Client: Which surface of the target does this nanobody cover?

Consultant: A stretch of beta strands and adjoining loops on a DUF2283 domain-containing protein from Thermoprotei, where aromatic side chains lie among acidic ones. Every structure and outcome here is computed, and nothing is measured.

Client: The target sequence is: MVKRVYYDYESDILYIFLKEGSVEDTIEANEDVFIELGENGEVIGIEIWEASKNILEPISKTIAQKIKESIAVK

The starting nanobody, numbered sequentially rather than by an antibody scheme, is: QGQLVESGGGLVQPGGSLRLSCADAGDTFSSDPYAWYRQAPGKERELVARILNYKNERYADFVKGRFTISRDNAKSTLYLQMNSLKPEDTAMYYCARYDKRRPPISYWGQGTRVTVSA

Modelled complex:
Amino acid sequence: MVKRVYYDYESDILYIFLKEGSVEDTIEANEDVFIELGENGEVIGIEIWEASKNILEPISKTIAQKIKESIAVK
Amino acid sequence: QGQLVESGGGLVQPGGSLRLSCADAGDTFSSDPYAWYRQAPGKERELVARILNYKNERYADFVKGRFTISRDNAKSTLYLQMNSLKPEDTAMYYCARYDKRRPPISYWGQGTRVTVSA
């Protein structure tokens, strides 16, 4: 299986798989975002709680901007 | 899937207290994140509190100071102590476990109803 993004809409948790490997350390980037590291410090994955809130706000600004730019260019 | 069973819900007056329990009869309790969610009629399910291990607790903004999440690993039981209850807390309360296998899977109980009314 090579699926890289797992979203559980019932819990609103997003997991982004970046690399195969054992997780050796987990960093709390903030209270809802956890970064999983391998033994050489490489990023294995990212776990995001309350993903609609924590991802939607920054991404929705970007998406809205892209949509506005797309419509304006026509 | 695991089997989660909630209990402790009921009818309570504003200002009252309830303690919710969630028994996990399935897998090893101590390694996975656990959480309480709630869903009021016509609303989206929302996080109330989560605990990653016995001390990494997080609470939703609306709950801070009134509820306490805890876990008893020996009994494989998750708790939510609910104090100073308000009518706005009326909802079905669900226990959930986030299993970080590949792919990640969440497991849910059937819920326990909490009603806060005069």

What does a variant with R50H, Y98G and R102Y do?

Consultant: Each variant is built on and compared with the best design so far, the incumbent. In the binder's CDR2, Arg50 hydrogen-bonds to the backbone of target Glu31, forms a salt bridge with Asp32 and lies against Phe34 and Trp49. In CDR3, Tyr98 touches target Ile13 and Glu47, and Arg102 touches Phe17. The variant ranks lower. It has no reliable placement on the target, so contacts cannot explain the loss.

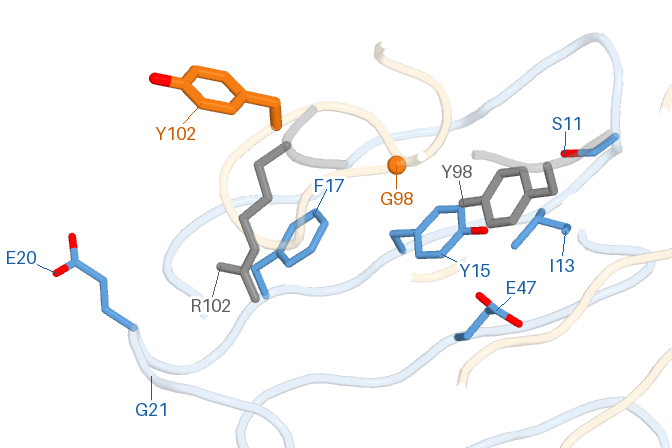
R102Y and Y98G near target Ile13, Phe17 and Glu47, with old side chains gray, new ones orange and target residues blue. Dashes in these pictures mark polar contacts in a single prediction; the text follows the consensus of the predictions, so the two can differ.

Client: What about R50K, K100I and P103H?

Consultant: Besides Arg50, this replaces CDR3's Lys100, which pairs with target Glu36 and Glu47, and Pro103, which rests on target Tyr6. The result is a predicted loss, with an uncertain pose. Removing the lysine's salt bridges may contribute, but no change is isolated.

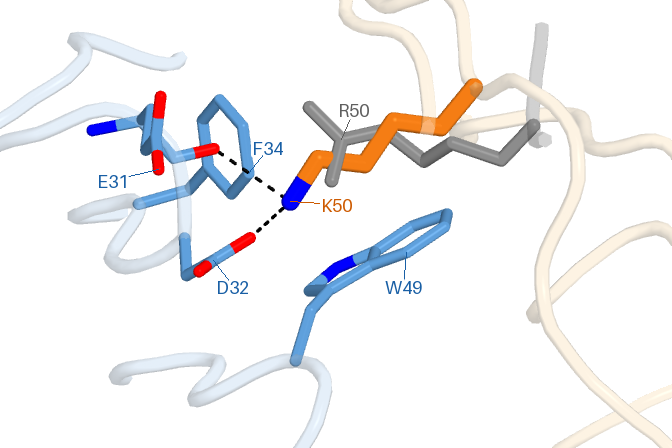
R50K beside target Glu31, Asp32, Phe34 and Trp49.

Client: And R50Y, P104M and S106Y?

Consultant: Arg50 spans target Asp32 and the nearby rings. In CDR3, Pro104 sits against target Tyr6 and Tyr15, while Ser106 hydrogen-bonds to Asp8 through both backbone and side chain. This variant ranks far lower. No dependable pose emerges; perhaps disturbing separate patches together leaves too little anchorage.

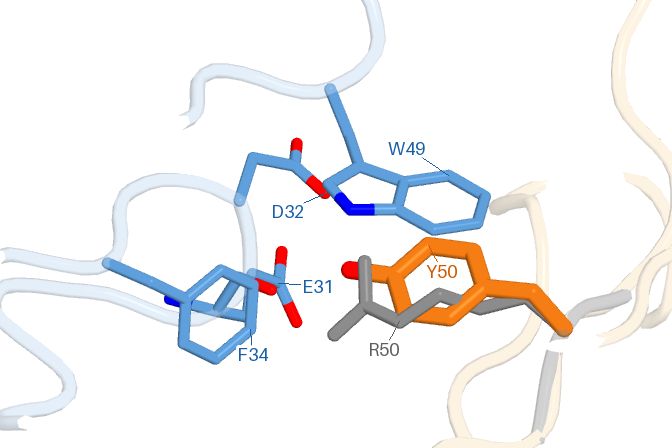
R50Y laid onto the incumbent's pose, near target Asp32, Phe34 and Trp49.

Client: Suppose the changes are just K100I and P104L?

Consultant: Lys100 holds the target's Glu36 and Glu47, and Pro104 its Tyr6 and Tyr15. Replacing both is predicted to destabilize the complex. The geometry is unresolved, but added hydrophobic bulk apparently does not compensate in this setting.

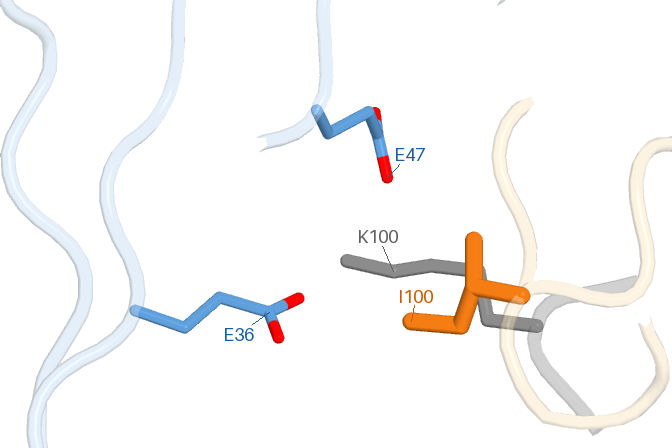
K100I laid onto the incumbent's pose, near target Glu36 and Glu47.

Client: How do K55G, N56I and P104L fare?

Consultant: In CDR2, Lys55 has no lasting contact and Asn56 only grazes target Glu28; Pro104 lies on the target tyrosines. This is a poorer predicted binder, with no trustworthy pose to show why.

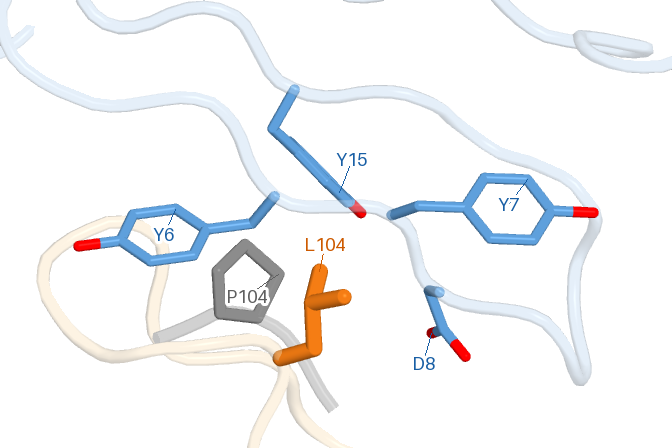
P104L beside target Tyr6, Tyr7, Asp8 and Tyr15.

Client: What of P104Y, I105H and S106K?

Consultant: These neighbours in CDR3 cover one patch: Pro104 meets target Tyr6 and Tyr15, Ile105 brushes Asp8, and Ser106 hydrogen-bonds to it. The variant ranks lower. Its placement is uncertain, so a salt bridge from the new lysine to target Asp8 cannot be assumed.

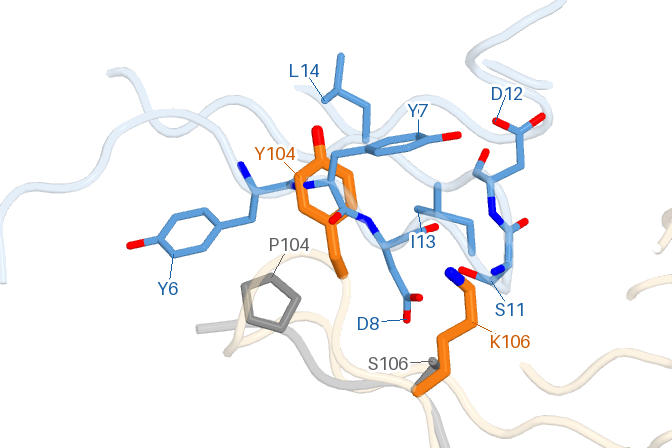
P104Y and S106K laid onto the incumbent's pose, near target Tyr6, Asp8 and Ile13.

Client: And K100I, R102Y, P104L and S106T together?

Consultant: That alters CDR3's hold on target Glu36 and Glu47, on Phe17, on Tyr6 and Tyr15, and on Asp8, respectively. It is a predicted loss, without a clear pose to interpret. The starting design remains the incumbent.

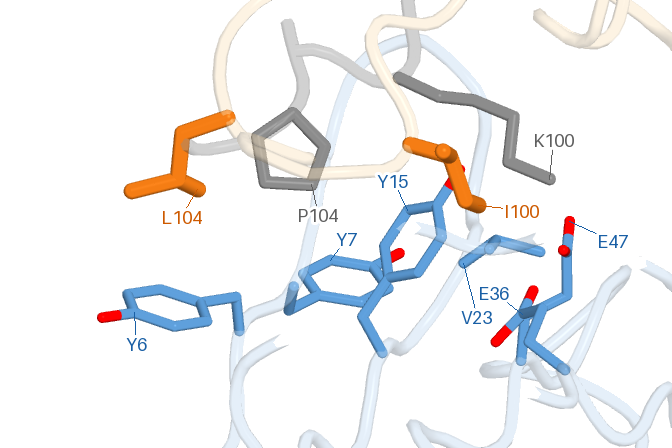
K100I and P104L near target Tyr6, Tyr15, Glu36 and Glu47.

Client: What happens with P33R, R50Y, N56I and K100I?

Consultant: CDR1's Pro33 touches target Trp49. Arg50 engages target Glu31, Asp32, Phe34 and Trp49, Asn56 grazes Glu28, and Lys100 pairs with Glu36 and Glu47. The combination is predicted to stabilize the complex, and all four changes carry forward.

Arg33 now forms the salt bridges to target Glu36 and Glu47, hydrogen-bonds to Thr26 and lies against Trp49. Tyr50 hydrogen-bonds to target Asp32 while keeping the aromatic contacts, Ile56 reaches Phe34, and Ile100 meets Tyr15. Binder Arg58 trades its salt bridge with Asp32 for one with Glu28. R50Y and K100I both appear in earlier losses, so context seems to matter: plausibly Arg33 takes over the acids, freeing position 100 for hydrophobic contact.

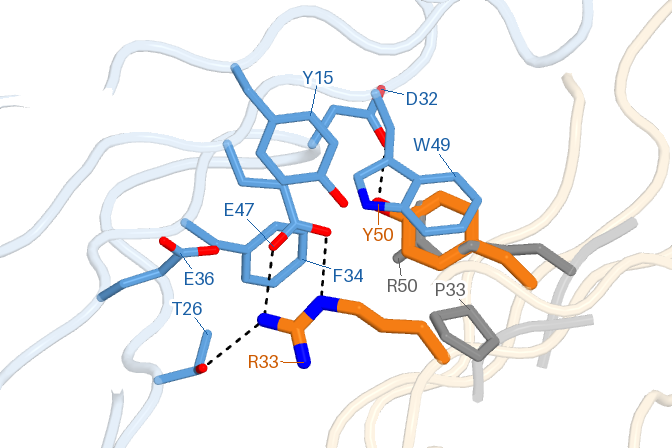
R50Y and P33R among target Asp32, Phe34, Glu36, Glu47 and Trp49.

Client: How about Y98I and R101G?

Consultant: In the incumbent's CDR3, Tyr98 touches target Ile13, and Arg101 skims Phe17. The variant ranks higher and becomes the incumbent. Ile98 contacts both Ile13 and Trp49 of the target, while Gly101 still only skims Phe17. Binder Leu52 gains target Thr26, though Arg33 loses its bridge to Glu36. The compact isoleucine may fit this hydrophobic spot better, but glycine's flexibility could also help.

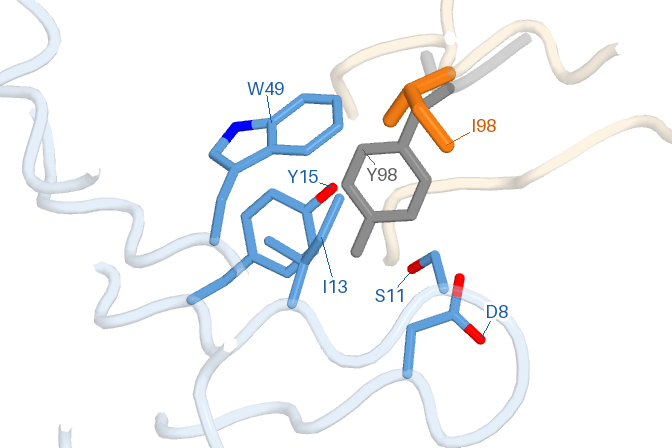
Y98I near target Ile13, Tyr15 and Trp49.

Client: What do A35E, Y50I, L52R and R102K give?

Consultant: CDR1's Ala35 touches target Trp49. Tyr50 engages target Asp32, Phe34 and Trp49, and CDR2's Leu52 covers Thr26 and Phe34. Arg102 meets target Phe17, Glu20 and the Lys19 backbone. The predicted loss is large.

The binder shifts. Glu35 leaves target Trp49, Ile50 keeps only that ring, and Arg52 gives up Phe34 while pairing with Glu36 and Glu47. Lys102 retains target Glu20 but approaches the like charge of Arg4. The new salt bridges apparently cannot make up for disturbed packing around the aromatics.

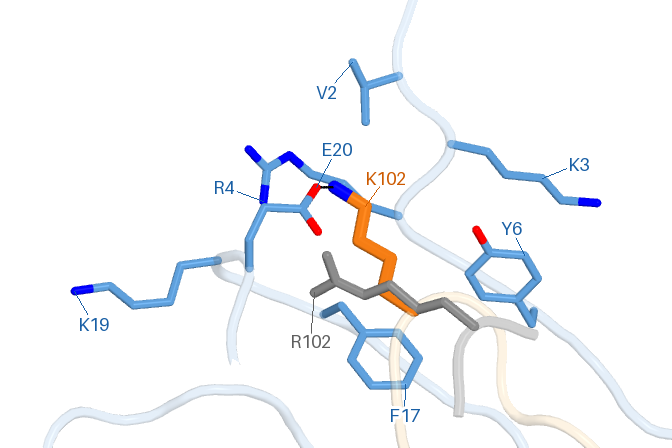
R102K near target Arg4, Tyr6, Phe17 and Glu20.

Client: And Y50R, R58D, P104L and S106H?

Consultant: Tyr50 holds target Asp32 and the adjacent rings, and CDR2's Arg58 pairs with Glu28. Pro104 touches target Tyr6, Tyr15 and Phe17, and Ser106 bonds to Asp8. This is a far poorer predicted binder. No pose is reliable, though an aspartate facing the target's acids would plausibly be repelled.

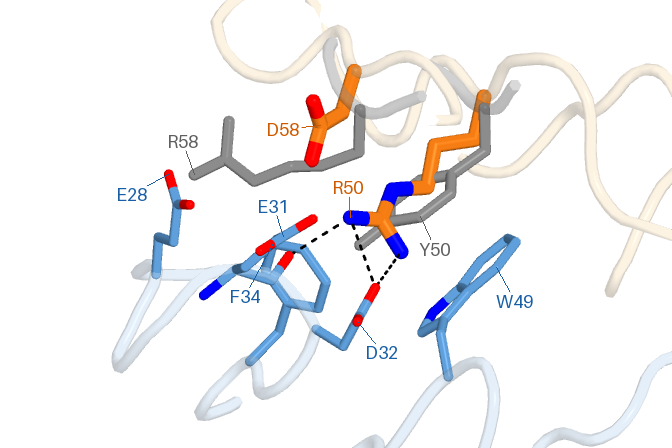
Y50R and R58D near target Glu28, Glu31, Asp32, Phe34 and Trp49.

Client: What about I98M with P104E?

Consultant: Ile98 lies against target Ile13 and Trp49, and Pro104 against Tyr6, Tyr15 and Phe17. The pair is predicted to destabilize the complex greatly. With no settled pose, I can only infer that a carboxylate is costly among rings on an acidic surface, or that flexible methionine fits less snugly.

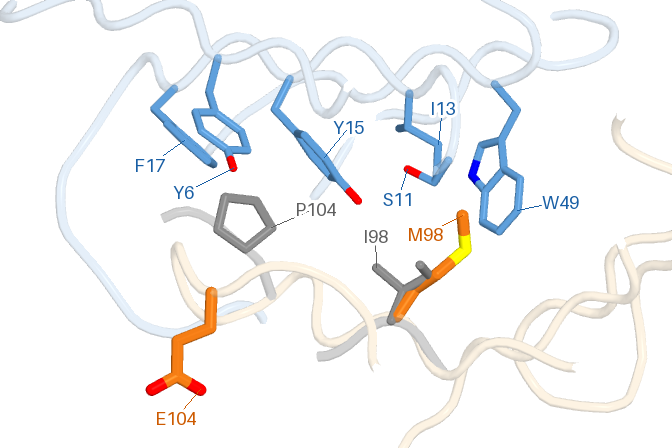
I98M and P104E laid onto the incumbent's pose, near target Tyr6, Ile13, Tyr15 and Trp49.

Client: How do R58D, I100R, P104H and S106G compare?

Consultant: Arg58 pairs with target Glu28, Ile100 touches Tyr15 and Val23, Pro104 sits among the rings around Tyr6, and Ser106 bonds to Asp8. The variant ranks far lower. Asp58 lands near the like charges of target Glu31 and Asp32, Arg100 keeps only Val23, His104 scarcely reaches Tyr6, and Gly106 has no lasting contact. Repulsion, thinner packing and the missing hydrogen bond probably add up.

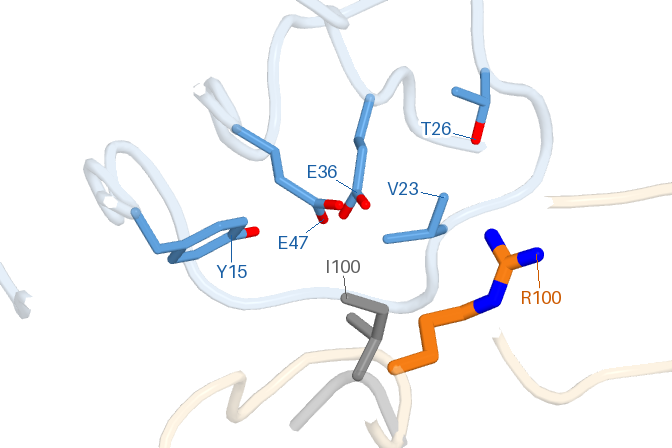
I100R near target Tyr15, Val23, Glu36 and Glu47.

Client: What follows from R33G and L52D?

Consultant: Arg33 pairs with target Glu47, bonds to Thr26 and rests on Trp49; Leu52 covers Thr26 and Phe34. A large predicted loss follows. Gly33 makes no stable contact, and Asp52 just brushes target Thr26. Binder Tyr50 also loses its bond to Asp32, and Ile98 its contact with Trp49, suggesting that the replaced side chains help seat the rest of the interface.

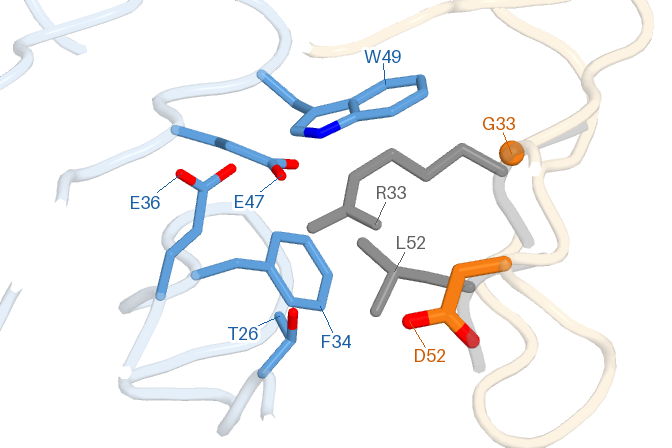
R33G and L52D near target Thr26, Phe34, Glu47 and Trp49.

Client: And Y54N, E57I and P104L?

Consultant: Tyr54 and Glu57 in CDR2 have no persistent target contact, while Pro104 touches target Tyr6, Tyr15 and Phe17. This is a predicted gain, and all three changes enter the incumbent.

Leu104 lies along target Tyr6, Tyr7, Asp8 and Ile13, while Asn54 and Ile57 stay off the interface. Binder Arg33 regains Glu36 but loses its Thr26 bond, Ile100 adds Glu47, and Arg102 replaces Pro103 against target Tyr6. Leucine's reach is a tempting explanation, yet P104L also occurs in several losses. Any benefit probably depends on its surroundings, and removing Glu57's negative charge may help against an acidic target.

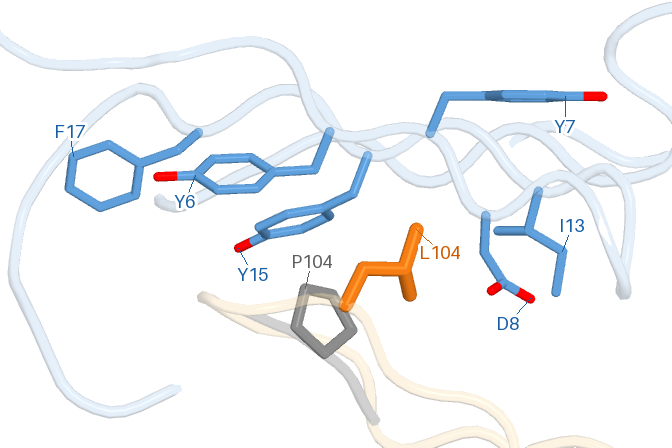
P104L beside target Tyr6, Tyr7, Asp8 and Ile13.

Client: What about Y50Q, G101N and L104N?

Consultant: Tyr50 engages target Asp32, Phe34 and Trp49, Gly101 grazes Tyr6 and Tyr15, and Leu104 covers Tyr6 through Asp8, plus Ile13. The variant is a much poorer predicted binder. Its pose is undetermined, but polar amides are probably weak substitutes for a ring and a hydrophobic side chain.

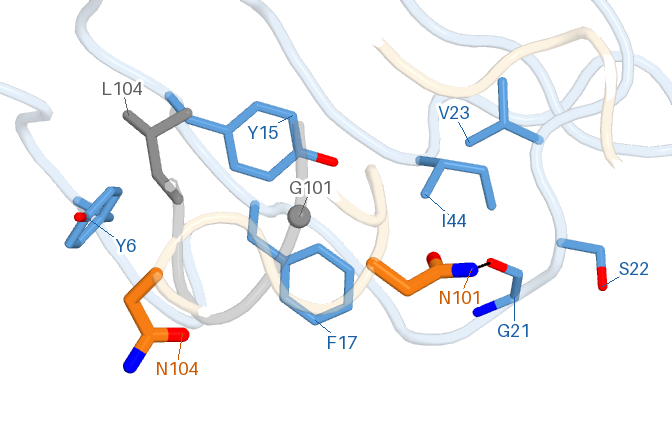
L104N and G101N near target Tyr6, Tyr15 and Phe17.

Client: How does Y50I do with I98M?

Consultant: Both old residues touch target Trp49, with Tyr50 also holding Asp32 and Phe34, and Ile98 holding Ile13. The changes are predicted to destabilize the complex sharply. No convincing pose results. Both replacements are nonpolar, which suggests that shape or the tyrosine's hydroxyl matters beyond hydrophobicity.

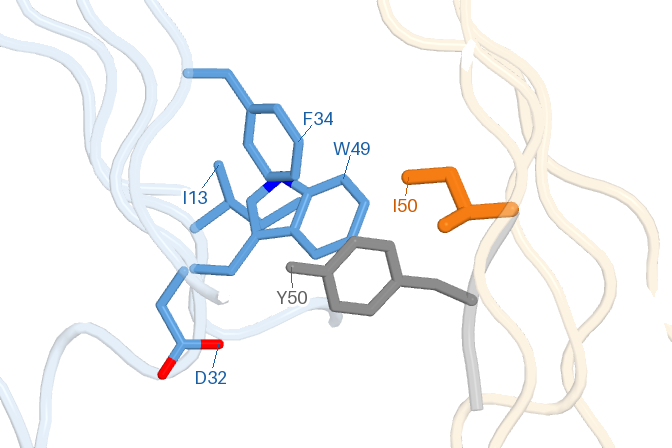
Y50I near target Ile13, Asp32, Phe34 and Trp49.

Client: And Y50N, I98T, R102N and S106R?

Consultant: Tyr50 and Ile98 make those same contacts around target Trp49. Arg102 lies on target Tyr6 and Phe17 and pairs with Glu20, and Ser106 bonds to Asp8. This ranks far lower. In a shifted pose, Asn50 keeps only target Trp49, while Thr98 and Asn102 disengage. Arg106 gains salt bridges to target Asp8 and Glu10, seemingly too little to offset the lost packing.

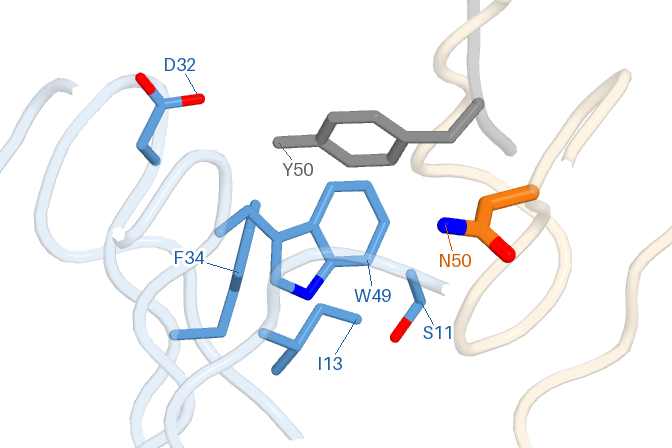
Y50N near target Asp32, Phe34 and Trp49.

Client: Which design is best overall?

Consultant: The incumbent carrying P33R, R50Y, Y54N, N56I, E57I, Y98I, K100I, R101G and P104L. It ranks far higher than the start, though confidence in its predicted interface is only moderate.

Its sequence is: QGQLVESGGGLVQPGGSLRLSCADAGDTFSSDRYAWYRQAPGKERELVAYILNNKIIRYADFVKGRFTISRDNAKSTLYLQMNSLKPEDTAMYYCARIDIGRPLISYWGQGTRVTVSA

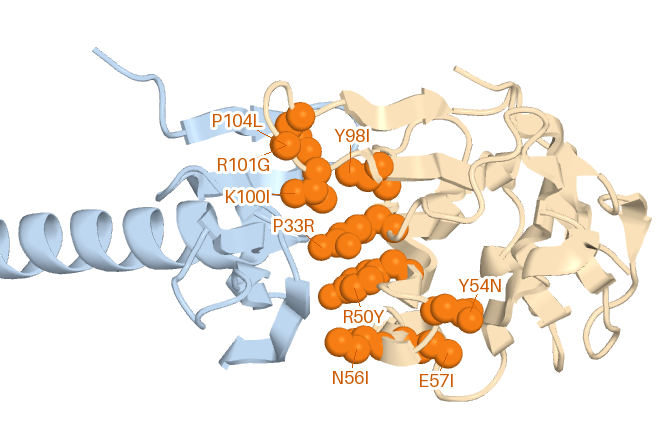
The final complex, with the target pale blue, the binder pale orange and side chains that differ from the start as orange spheres.

Client: So what does this target want from a binder?

Consultant: The predictions favor well-fitted cover for its aromatic strands. Around target Phe34 and Trp49, that means tyrosine at binder position 50, also bonding to Asp32, a small Ala35, and branched hydrophobic side chains at 52, 56 and 98. Binder Ile100 and Leu104 extend the cover to target Tyr15, Tyr6 and Ile13, although both appear in gains only in particular combinations.

They also favor partners for the surrounding acids: binder Arg33 for target Glu36 and Glu47, Arg58 for Glu28, and Arg102 for Glu20. Binder Ser106 hydrogen-bonds to target Asp8, and framework Tyr37 and Trp108 to the Ser11 backbone and Glu10.

They disfavor variants with acids at binder positions 35, 52, 58 or 104, those that strip away Arg33, Tyr50 or Ile98, and those that buy salt bridges at the expense of packing. Since every variant combines changes, these preferences are inferences about residues working together.